Target, an ImmA/IrrE family metallo-endopeptidase from Helcococcus: MNRYHFIEDQANKLIDKYNTRDPYTILKNLGVEILPFKGKTKLLGMYTRILNTSFVFYNPDNSYEMKKMVFAHELGHHILHQEEALKDKIFEFELFNIENSLETEANLFASHLLIDQEEILDLANLDYTYDQIAASLNVNVNLLLFKISEMNRKQNILKTIPEINNKFLRS

Starting design, a minibinder of 66 residues: MTRRERRAKLAVEQQARFLRKRGVEGEELEEARVELEEVAEEYLREGLAFKELVSNMFDIYLDVIN

Predicted starting complex, target first:
């Protein structure tokens, strides 16, 4: 099974099961303990698994939008990376690091959880730019770019069209 | 040893392994282990919830790493 397809499928299964895209609600339903960092820190969040219990720690100083993205990202780790979390804590100093495969997978998961592809296409058909789409959907533009990157990747794989850059969202 | 006591001991051991993964060794690790064990003793004595144990051990972890 293609790993990228698997990640999208896992996000969609949760949305269907819990009838929501809200990562906090899904985490609570899955029995994940959600706790704030007590001291001052530059960390955005952390996922750790202690024995048989999963924990998400978050920075209470984060904005509402940032907290939502952090929760979606950590939910990705809960779904995809529990074995890795038993070996080490998974820290978030920044959300969009592409050098780490675990972080890339969690970002892809979060993009599929928080962003509906059909809403992107509807706005693109109205000639919205990436920034306008992000603003309209109330999502971080970097997370939107992760979602669009996967949409283009699937098309390239199926159509064998090299160098398709922003063909869905020409402005 | 009770189930609560065993879980607390295993959680301390797991936290100590996490510290080693971050390069904490020797005397520094043993000092951290003493603090983790003190937090575990409080958990057992006070009847705290497991999430409180984990939160308190993580405070120690952050102090040591910083």
């Amino acid at each position: 099974m293609n790993r990228y397809h698997f990640i999208e499928d896992q996000a969609n299964k949760l949305i269907d099961k819990y009838n929501t895209r809200d990562p906090y609600t899904i985490l609570k339903n899955l029995g994940v303990e959600i706790l704030p960092f007590k001291g001052k820190t530059k960390l955005l969040g952390m996922y750790t698994r202690i024995l048989n219990t999963s924990f998400v720690f978050y920075n209470p100083d984060n904005s509402y939008e940032m907290k939502k993205m952090v929760f979606a990202h950590e939910l990705g780790h809960h779904i995809l990376h529990q074995e890795e979390a038993l070996k080490d804590k998974i820290f978030e100093f920044e959300l969009f690091n592409i050098e780490n495969s675990l972080e890339t997978e969690a970002n892809l998961f979060a993009s599929h959880l928080l962003i509906d592809q059909e809403e992107i296409l509807d706005l693109a058909n109205l000639d919205y730019t990436y920034d306008q789409i992000a603003a309209s959907l109330n999502v971080n533009v970097n997370l939107l770019l992760f979602k669009i990157s996967e949409m283009n990747r699937k098309q390239n794989i199926l159509k064998t069209i090299p160098e398709i850059n922003n063909k869905f969202l020409r402005s | 040893m009770t189930r609560r006591e065993r879980r607390a001991k295993l959680a301390v051991e797991q936290q100590a392994r996490f510290l080693r993964k971050r390069g904490v060794e020797g005397e520094e690790l043993e000092e951290a282990r003493v603090e983790l064990e003190e937090v575990a003793e409080e958990y057992l004595r006070e009847g705290l919830a497991f999430k409180e144990l984990v939160s308190n051990m993580f405070d120690i972890y952050l102090d040591v790493i910083n």

The site on the target combines a largely hydrophobic surface (L35, F37, M46, I50, L51, F55 and F57) with charged residues around it, including E33, K38 and the stretch from K87 to E92. The binder meets it with helices 1 and 3.

All structures and binding outcomes here are computed by a model, not measured. Each design makes one substitution in the parent, the best binder so far, and is compared with it.

## Design 1: position 22

What follows from changing R to N at position 22, in helix 1?

Result: The design is predicted to bind worse, and the parent stays. The binder's R22 forms a salt bridge with target D88, hydrogen-bonds to the K89 backbone and rests against F91. Asparagine manages only a hydrogen bond to D88, so the loss of charge and reach is the likely cost.

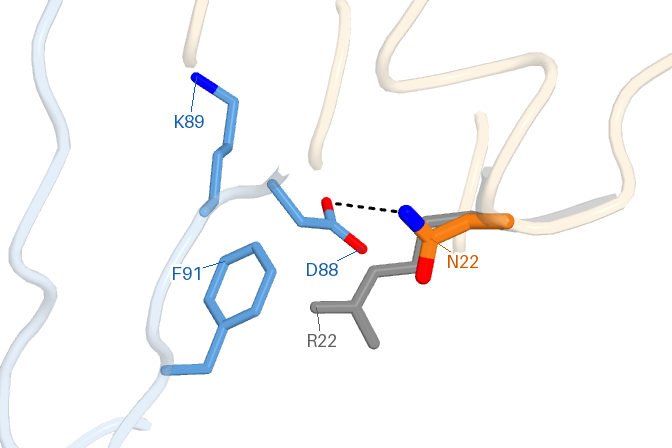
R to N at position 22 beside target D88, K89 and F91, with the old side chain gray, the new one orange and the target's residues blue. The close-ups each come from a single predicted structure, whose polar contacts are dashed; the description keeps to bonds found in a majority of the models.

## Design 2: position 21

How does the design fare with K to S at position 21, one residue earlier?

Result: Predicted binding is essentially unchanged, so the parent is kept. Lysine lies against target D88, whereas serine hydrogen-bonds to it. One modest contact seems to stand in for the other.

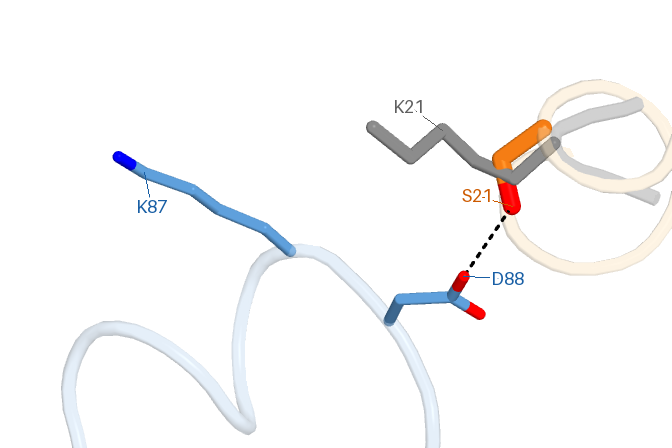
K to S at position 21, with target K87 and D88.

## Design 3: position 59

What does D to N at position 59, in helix 3, do?

Result: This substitution is expected to reduce affinity and is dropped. Aspartate sits against target K38 and forms a salt bridge with it. Asparagine is similar in size but neutral, and only grazes the lysine, which suggests that the negative charge holds this contact together.

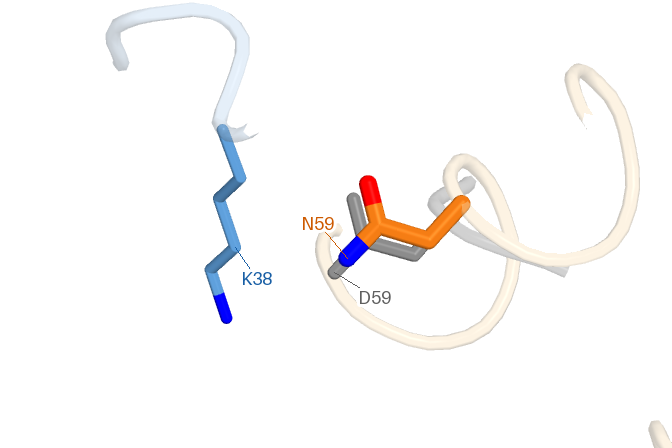
D to N at position 59, with target K38.

## Design 4: position 18

What happens with F to V at position 18, in helix 1?

Result: The design scores below the parent. The phenylalanine ring spreads across target L86, K87, D88 and K89, while the smaller valine reaches only D88 and K89. New hydrogen bonds from the binder's R7 and Q14 apparently do not make up for the lost coverage.

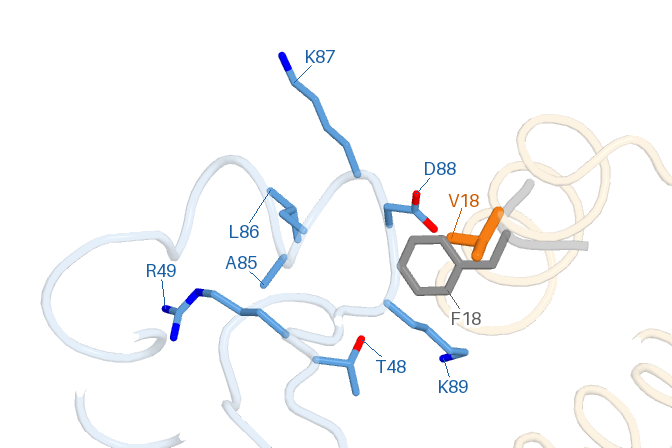
F to V at position 18, with target residues including L86, K87, D88 and K89.

## Design 5: position 7

What is the effect of R to M at position 7, early in helix 1?

Result: A predicted loss leaves the parent in place. Both side chains lie against target L51, so the local contact explains little. Elsewhere, the binder's Q14 loses its hydrogen bond to the L51 backbone, and its D59 loses the salt bridge with target K38.

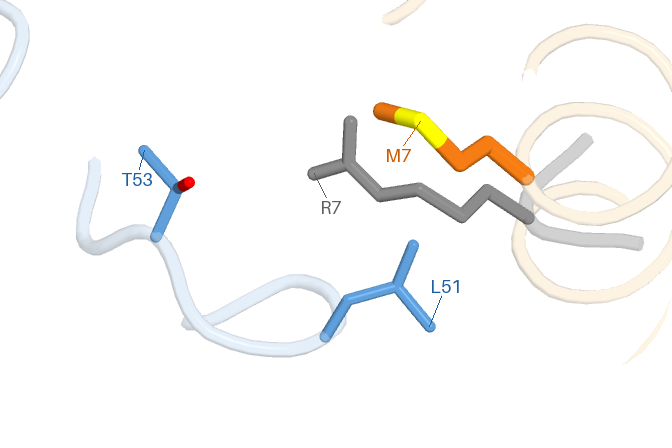
R to M at position 7, with target L51 and T53.

## Design 6: position 10

How does L to V at position 10, a turn further along, compare?

Result: It scores about level with the parent and is not adopted. Valine still touches target L51, so a shorter hydrophobic side chain seems sufficient. The binder's A11 gains contact with target I50, while its Q14 and R22 lose hydrogen bonds to the L51 and K89 backbones, respectively.

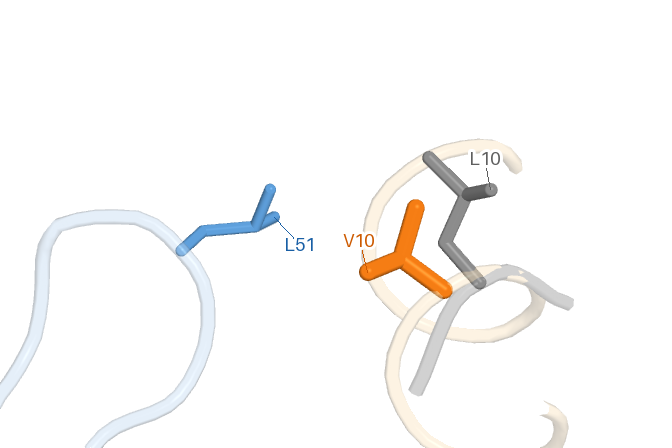
L to V at position 10, with target L51.

## Design 7: position 7

What about R to I at position 7?

Result: The binder is predicted to bind worse, and R7 stays. Like methionine, isoleucine keeps the contact with target L51 while the binder's Q14 loses its bond to that residue's backbone. Design 6 loses the same bond without penalty, however, so the contacts leave the preference for arginine unexplained.

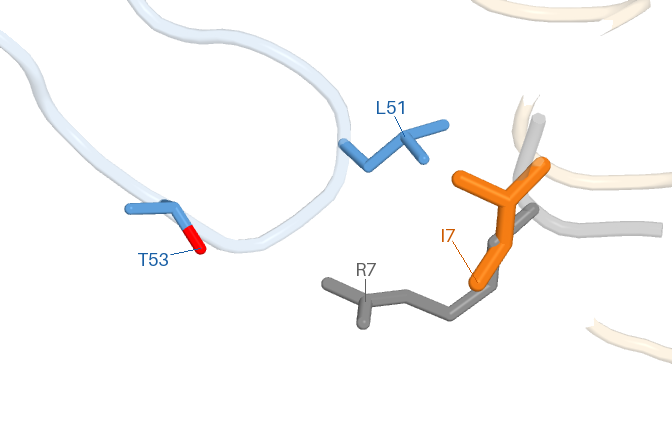
R to I at position 7, with target L51 and T53.

## Design 8: position 56

What comes of N to Q at position 56, in helix 3?

Result: Affinity is expected to fall, so the parent stands. Asparagine hydrogen-bonds to target K38, but glutamine has no stable contact with the target. Its extra methylene may carry the amide out of position.

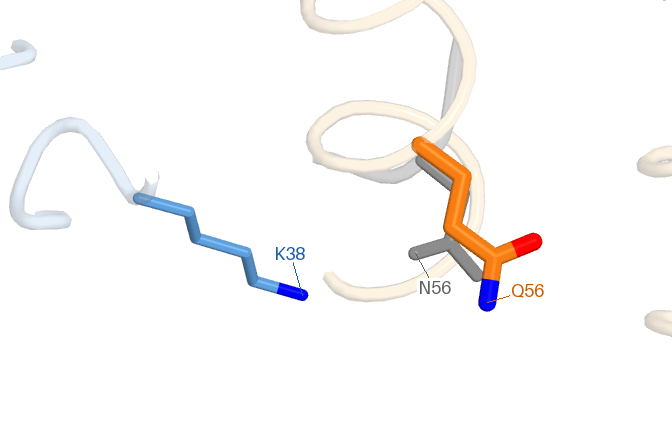
N to Q at position 56, with target K38.

## Design 9: position 51

How does the interface respond to K to E at position 51, in helix 3?

Result: The predicted loss is large, and the substitution is dropped. The binder's lysine lies against target E33 and L35. Glutamate trades the L35 contact for F55 and brings its negative charge close to E33. Repulsion probably contributes, and the binder's F50 and F58 also lose contact with target L51 and F57, respectively.

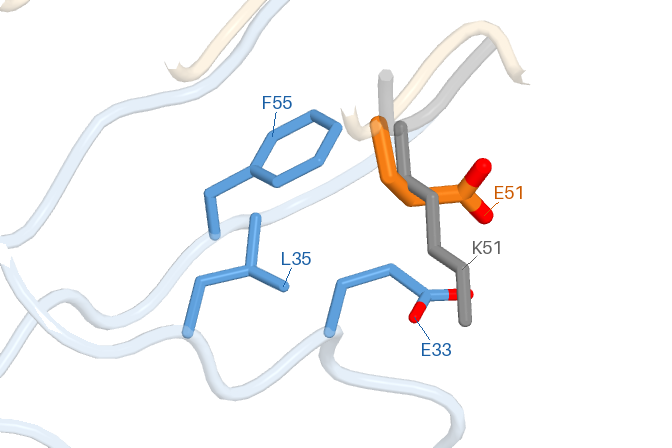
K to E at position 51, with target E33, L35 and F55.

## Design 10: position 50

What does F to M at position 50, in helix 3, do?

Result: This design scores below the parent. The binder's phenylalanine nestles against target I50, L51 and F55, whereas methionine only brushes L51 and F55. Both are hydrophobic, but a broad, rigid ring seems to fill this patch better than a thin, flexible chain.

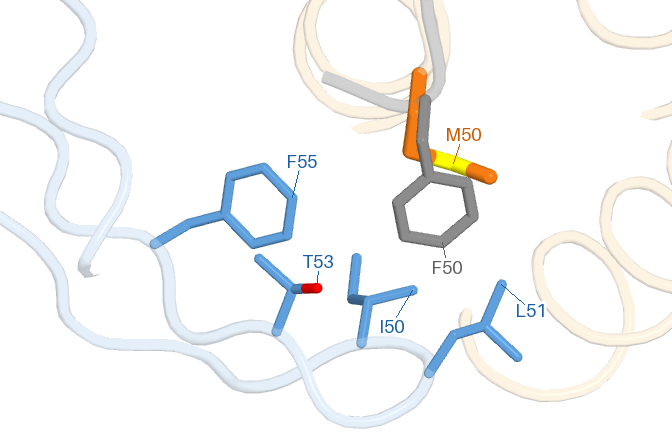
F to M at position 50, with target I50, L51, T53 and F55.

## Design 11: position 58

What follows from F to I at position 58, in helix 3?

Result: The substitution is expected to enhance affinity, and this design becomes the parent. Isoleucine keeps the contacts with target F37, M46, F57 and K89, giving up only F91. The binder's L62 now reaches target F37, and its D59 exchanges the K38 salt bridge for a hydrogen bond to the G39 backbone. The more compact side chain may let helix 3 settle better onto this surface.

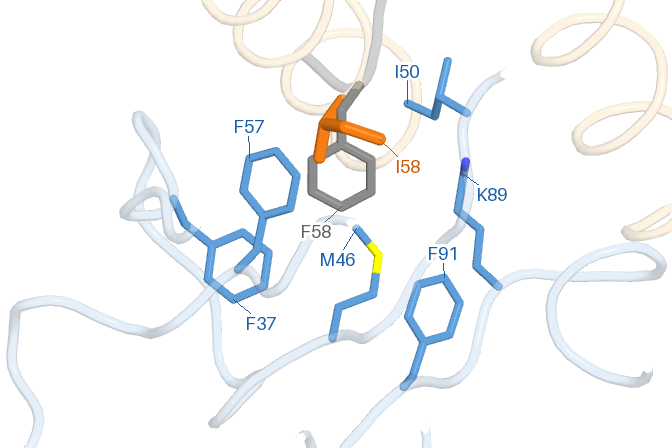
F to I at position 58, with target residues including F37, M46, F57, K89 and F91.

## Design 12: position 49

What happens with A to E at position 49, in the loop before helix 3?

Result: The prediction hardly moves, and the parent, now carrying I58, is kept. Neither alanine nor glutamate makes lasting contact with the target, which is probably why the added charge matters so little.

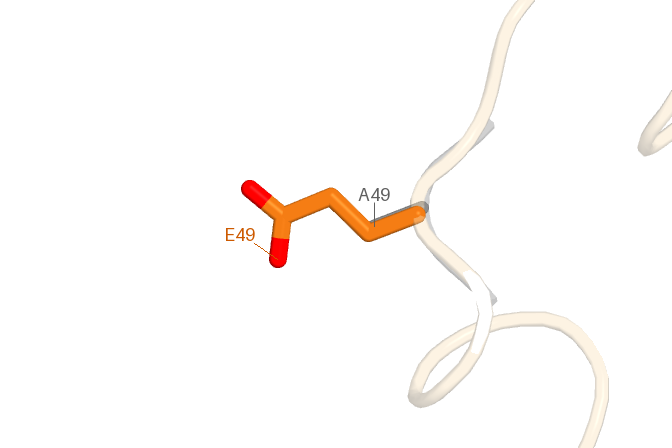
A to E at position 49, with no target residue near enough to be drawn.

## Design 13: position 55

How does S to N at position 55, in helix 3, fare?

Result: It gives a predicted loss and is set aside. Serine lightly touches target L35, P36, K38 and F57. Asparagine presses against L35 and K38, and the binder's D59 loses its bond to the target's G39 backbone. The larger side chain may be crowding a tight spot.

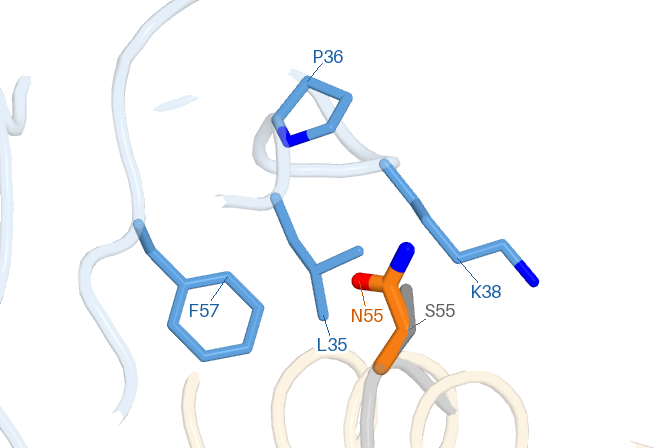
S to N at position 55, with target L35, P36, K38 and F57.

## Design 14: position 59

What is the effect of D to E at position 59?

Result: Predicted affinity holds steady, and the parent stays. Glutamate preserves the contact with target K38 and the hydrogen bond to the G39 backbone, and adds a bond to the K38 backbone. Together with design 3, made on the earlier parent, this suggests that an acidic group matters more than its exact reach.

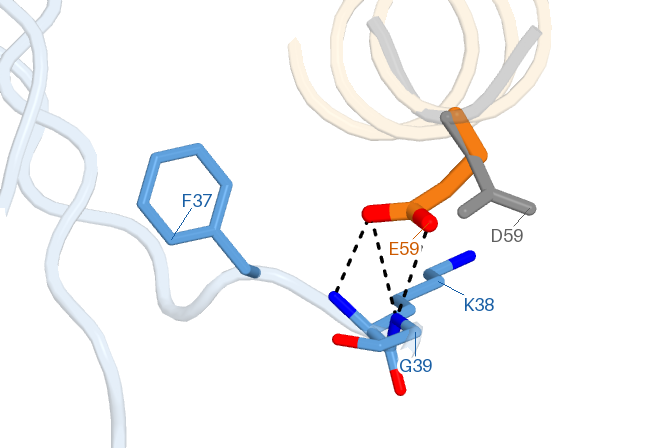
D to E at position 59, with target F37, K38 and G39.

## Design 15: position 56

How does N to Y at position 56 compare?

Result: The two score about the same, so N56 remains. Tyrosine gives up the hydrogen bond to target K38 and lies against that lysine instead, as the binder's S55 now does too. Surface contact can apparently replace the polar bond.

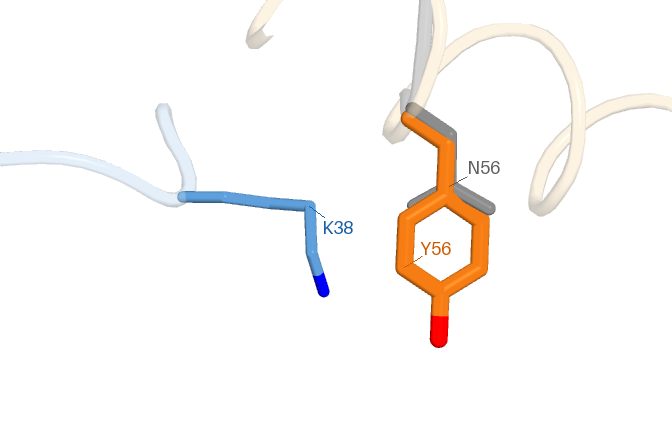
N to Y at position 56, with target K38.

## Design 16: position 17

What comes of R to F at position 17, in helix 1?

Result: The design is predicted to bind worse and is discarded. Arginine has no persistent target contact in this parent, and phenylalanine merely skims target K87. The binder's L62 also loses touch with target F91, but these contacts offer no clear reason for the drop.

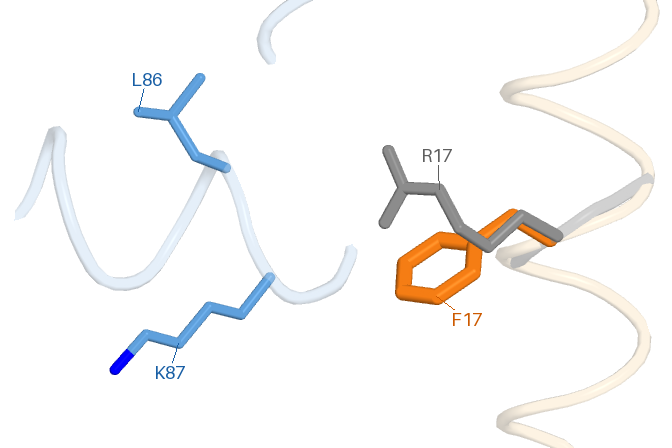
R to F at position 17, with target L86 and K87.

## Design 17: position 56

What about N to D at position 56?

Result: No appreciable change in binding is predicted, and the parent is retained. The hydrogen bond to target K38 becomes a salt bridge, perhaps worth little more because charged groups are costly to pull from water. Asparagine, tyrosine and aspartate all engage K38 and score alike, while glutamine loses the contact and scores lower.

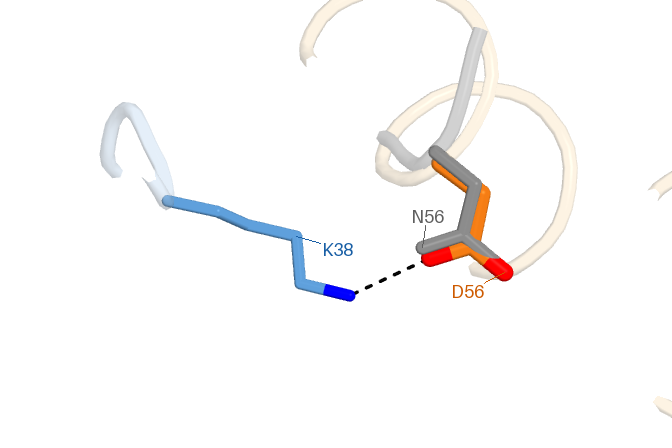
N to D at position 56, with target K38.

## Design 18: position 15

What does Q to F at position 15, in helix 1, do?

Result: A predicted gain makes this design the new parent. Glutamine hydrogen-bonds to target K89, whereas phenylalanine rests on I50, plausibly burying more hydrophobic surface. The contacts around target D88 also rearrange: the binder's R22 loses its salt bridge there, R17 forms one, and Q14 adds a hydrogen bond. The gain may therefore come from both the ring and this rearrangement.

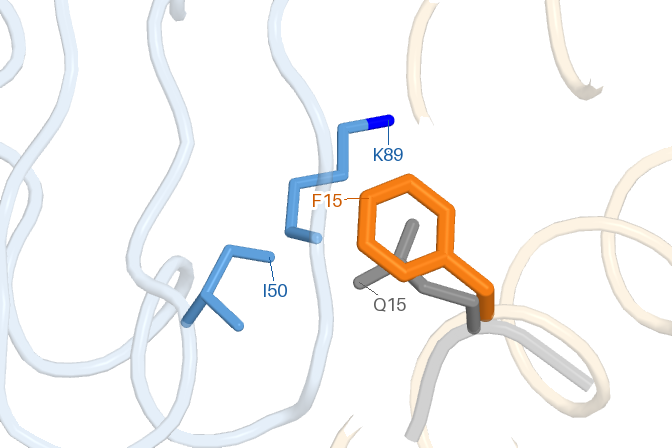
Q to F at position 15, with target I50 and K89.

## Design 19: position 51

What happens with K to H at position 51?

Result: Affinity is expected to drop sharply, and the parent stays. The binder's lysine lies against target L35, but the histidine variant cannot be placed reliably, so its contacts are unknown. Histidine is mostly uncharged at neutral pH, so repulsion from target E33 cannot account for both large losses here. Lysine's long, flexible, positive side chain may be what the position needs.

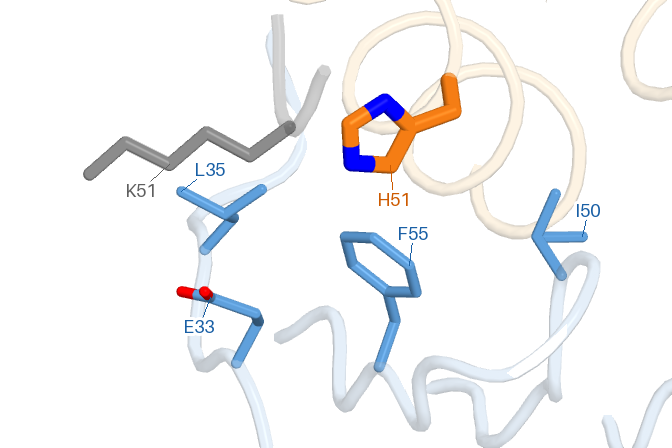
K to H at position 51, laid onto the parent's pose, with target E33, L35, I50 and F55.

## The final design

The best overall is design 18, which carries F to I at position 58 and Q to F at position 15. It is predicted to bind far better than the starting design, and its interface is modelled with confidence.

Final sequence: MTRRERRAKLAVEQFARFLRKRGVEGEELEEARVELEEVAEEYLREGLAFKELVSNMIDIYLDVIN

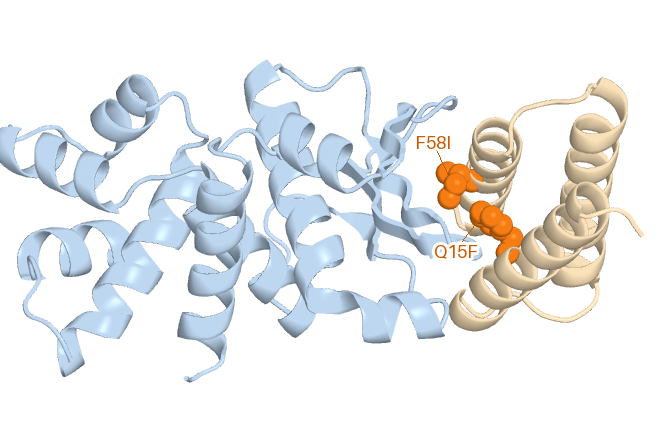
The whole final complex, with the target pale blue, the binder pale orange and the side chains that differ from the start as orange spheres.

## What this target wants

The predictions favor well-fitted hydrophobic side chains at the center. The binder's F15, F18, F50 and V54 gather around target I50, and phenylalanine is preferred to the alternative tried at each of positions 15, 18 and 50. Against target F37, M46 and F57, position 58 does better with compact isoleucine, supported by L62 and Y61. Position 55 appears to need a small side chain such as serine.

At the edges, the predictions most strongly favor lysine at binder position 51, beside target L35 and E33. They also favor arginine at positions 7, 17 and 22. In the final model, the binder's R17 pairs with target D88 and its R22 with E92, while Q14 hydrogen-bonds to D88 and the backbones of R49 and L51. Near target K38, the binder is best served by an acid at position 59 and a side chain at 56 that stays in contact with the lysine. Positions 10, 21 and 49 tolerate the substitutions tried.

Above all, the predictions argue against glutamate or histidine at binder position 51. Also best avoided are giving up the rings at 18 and 50, enlarging 55, placing glutamine at 56, and removing the charge at 7, 17, 22 or 59.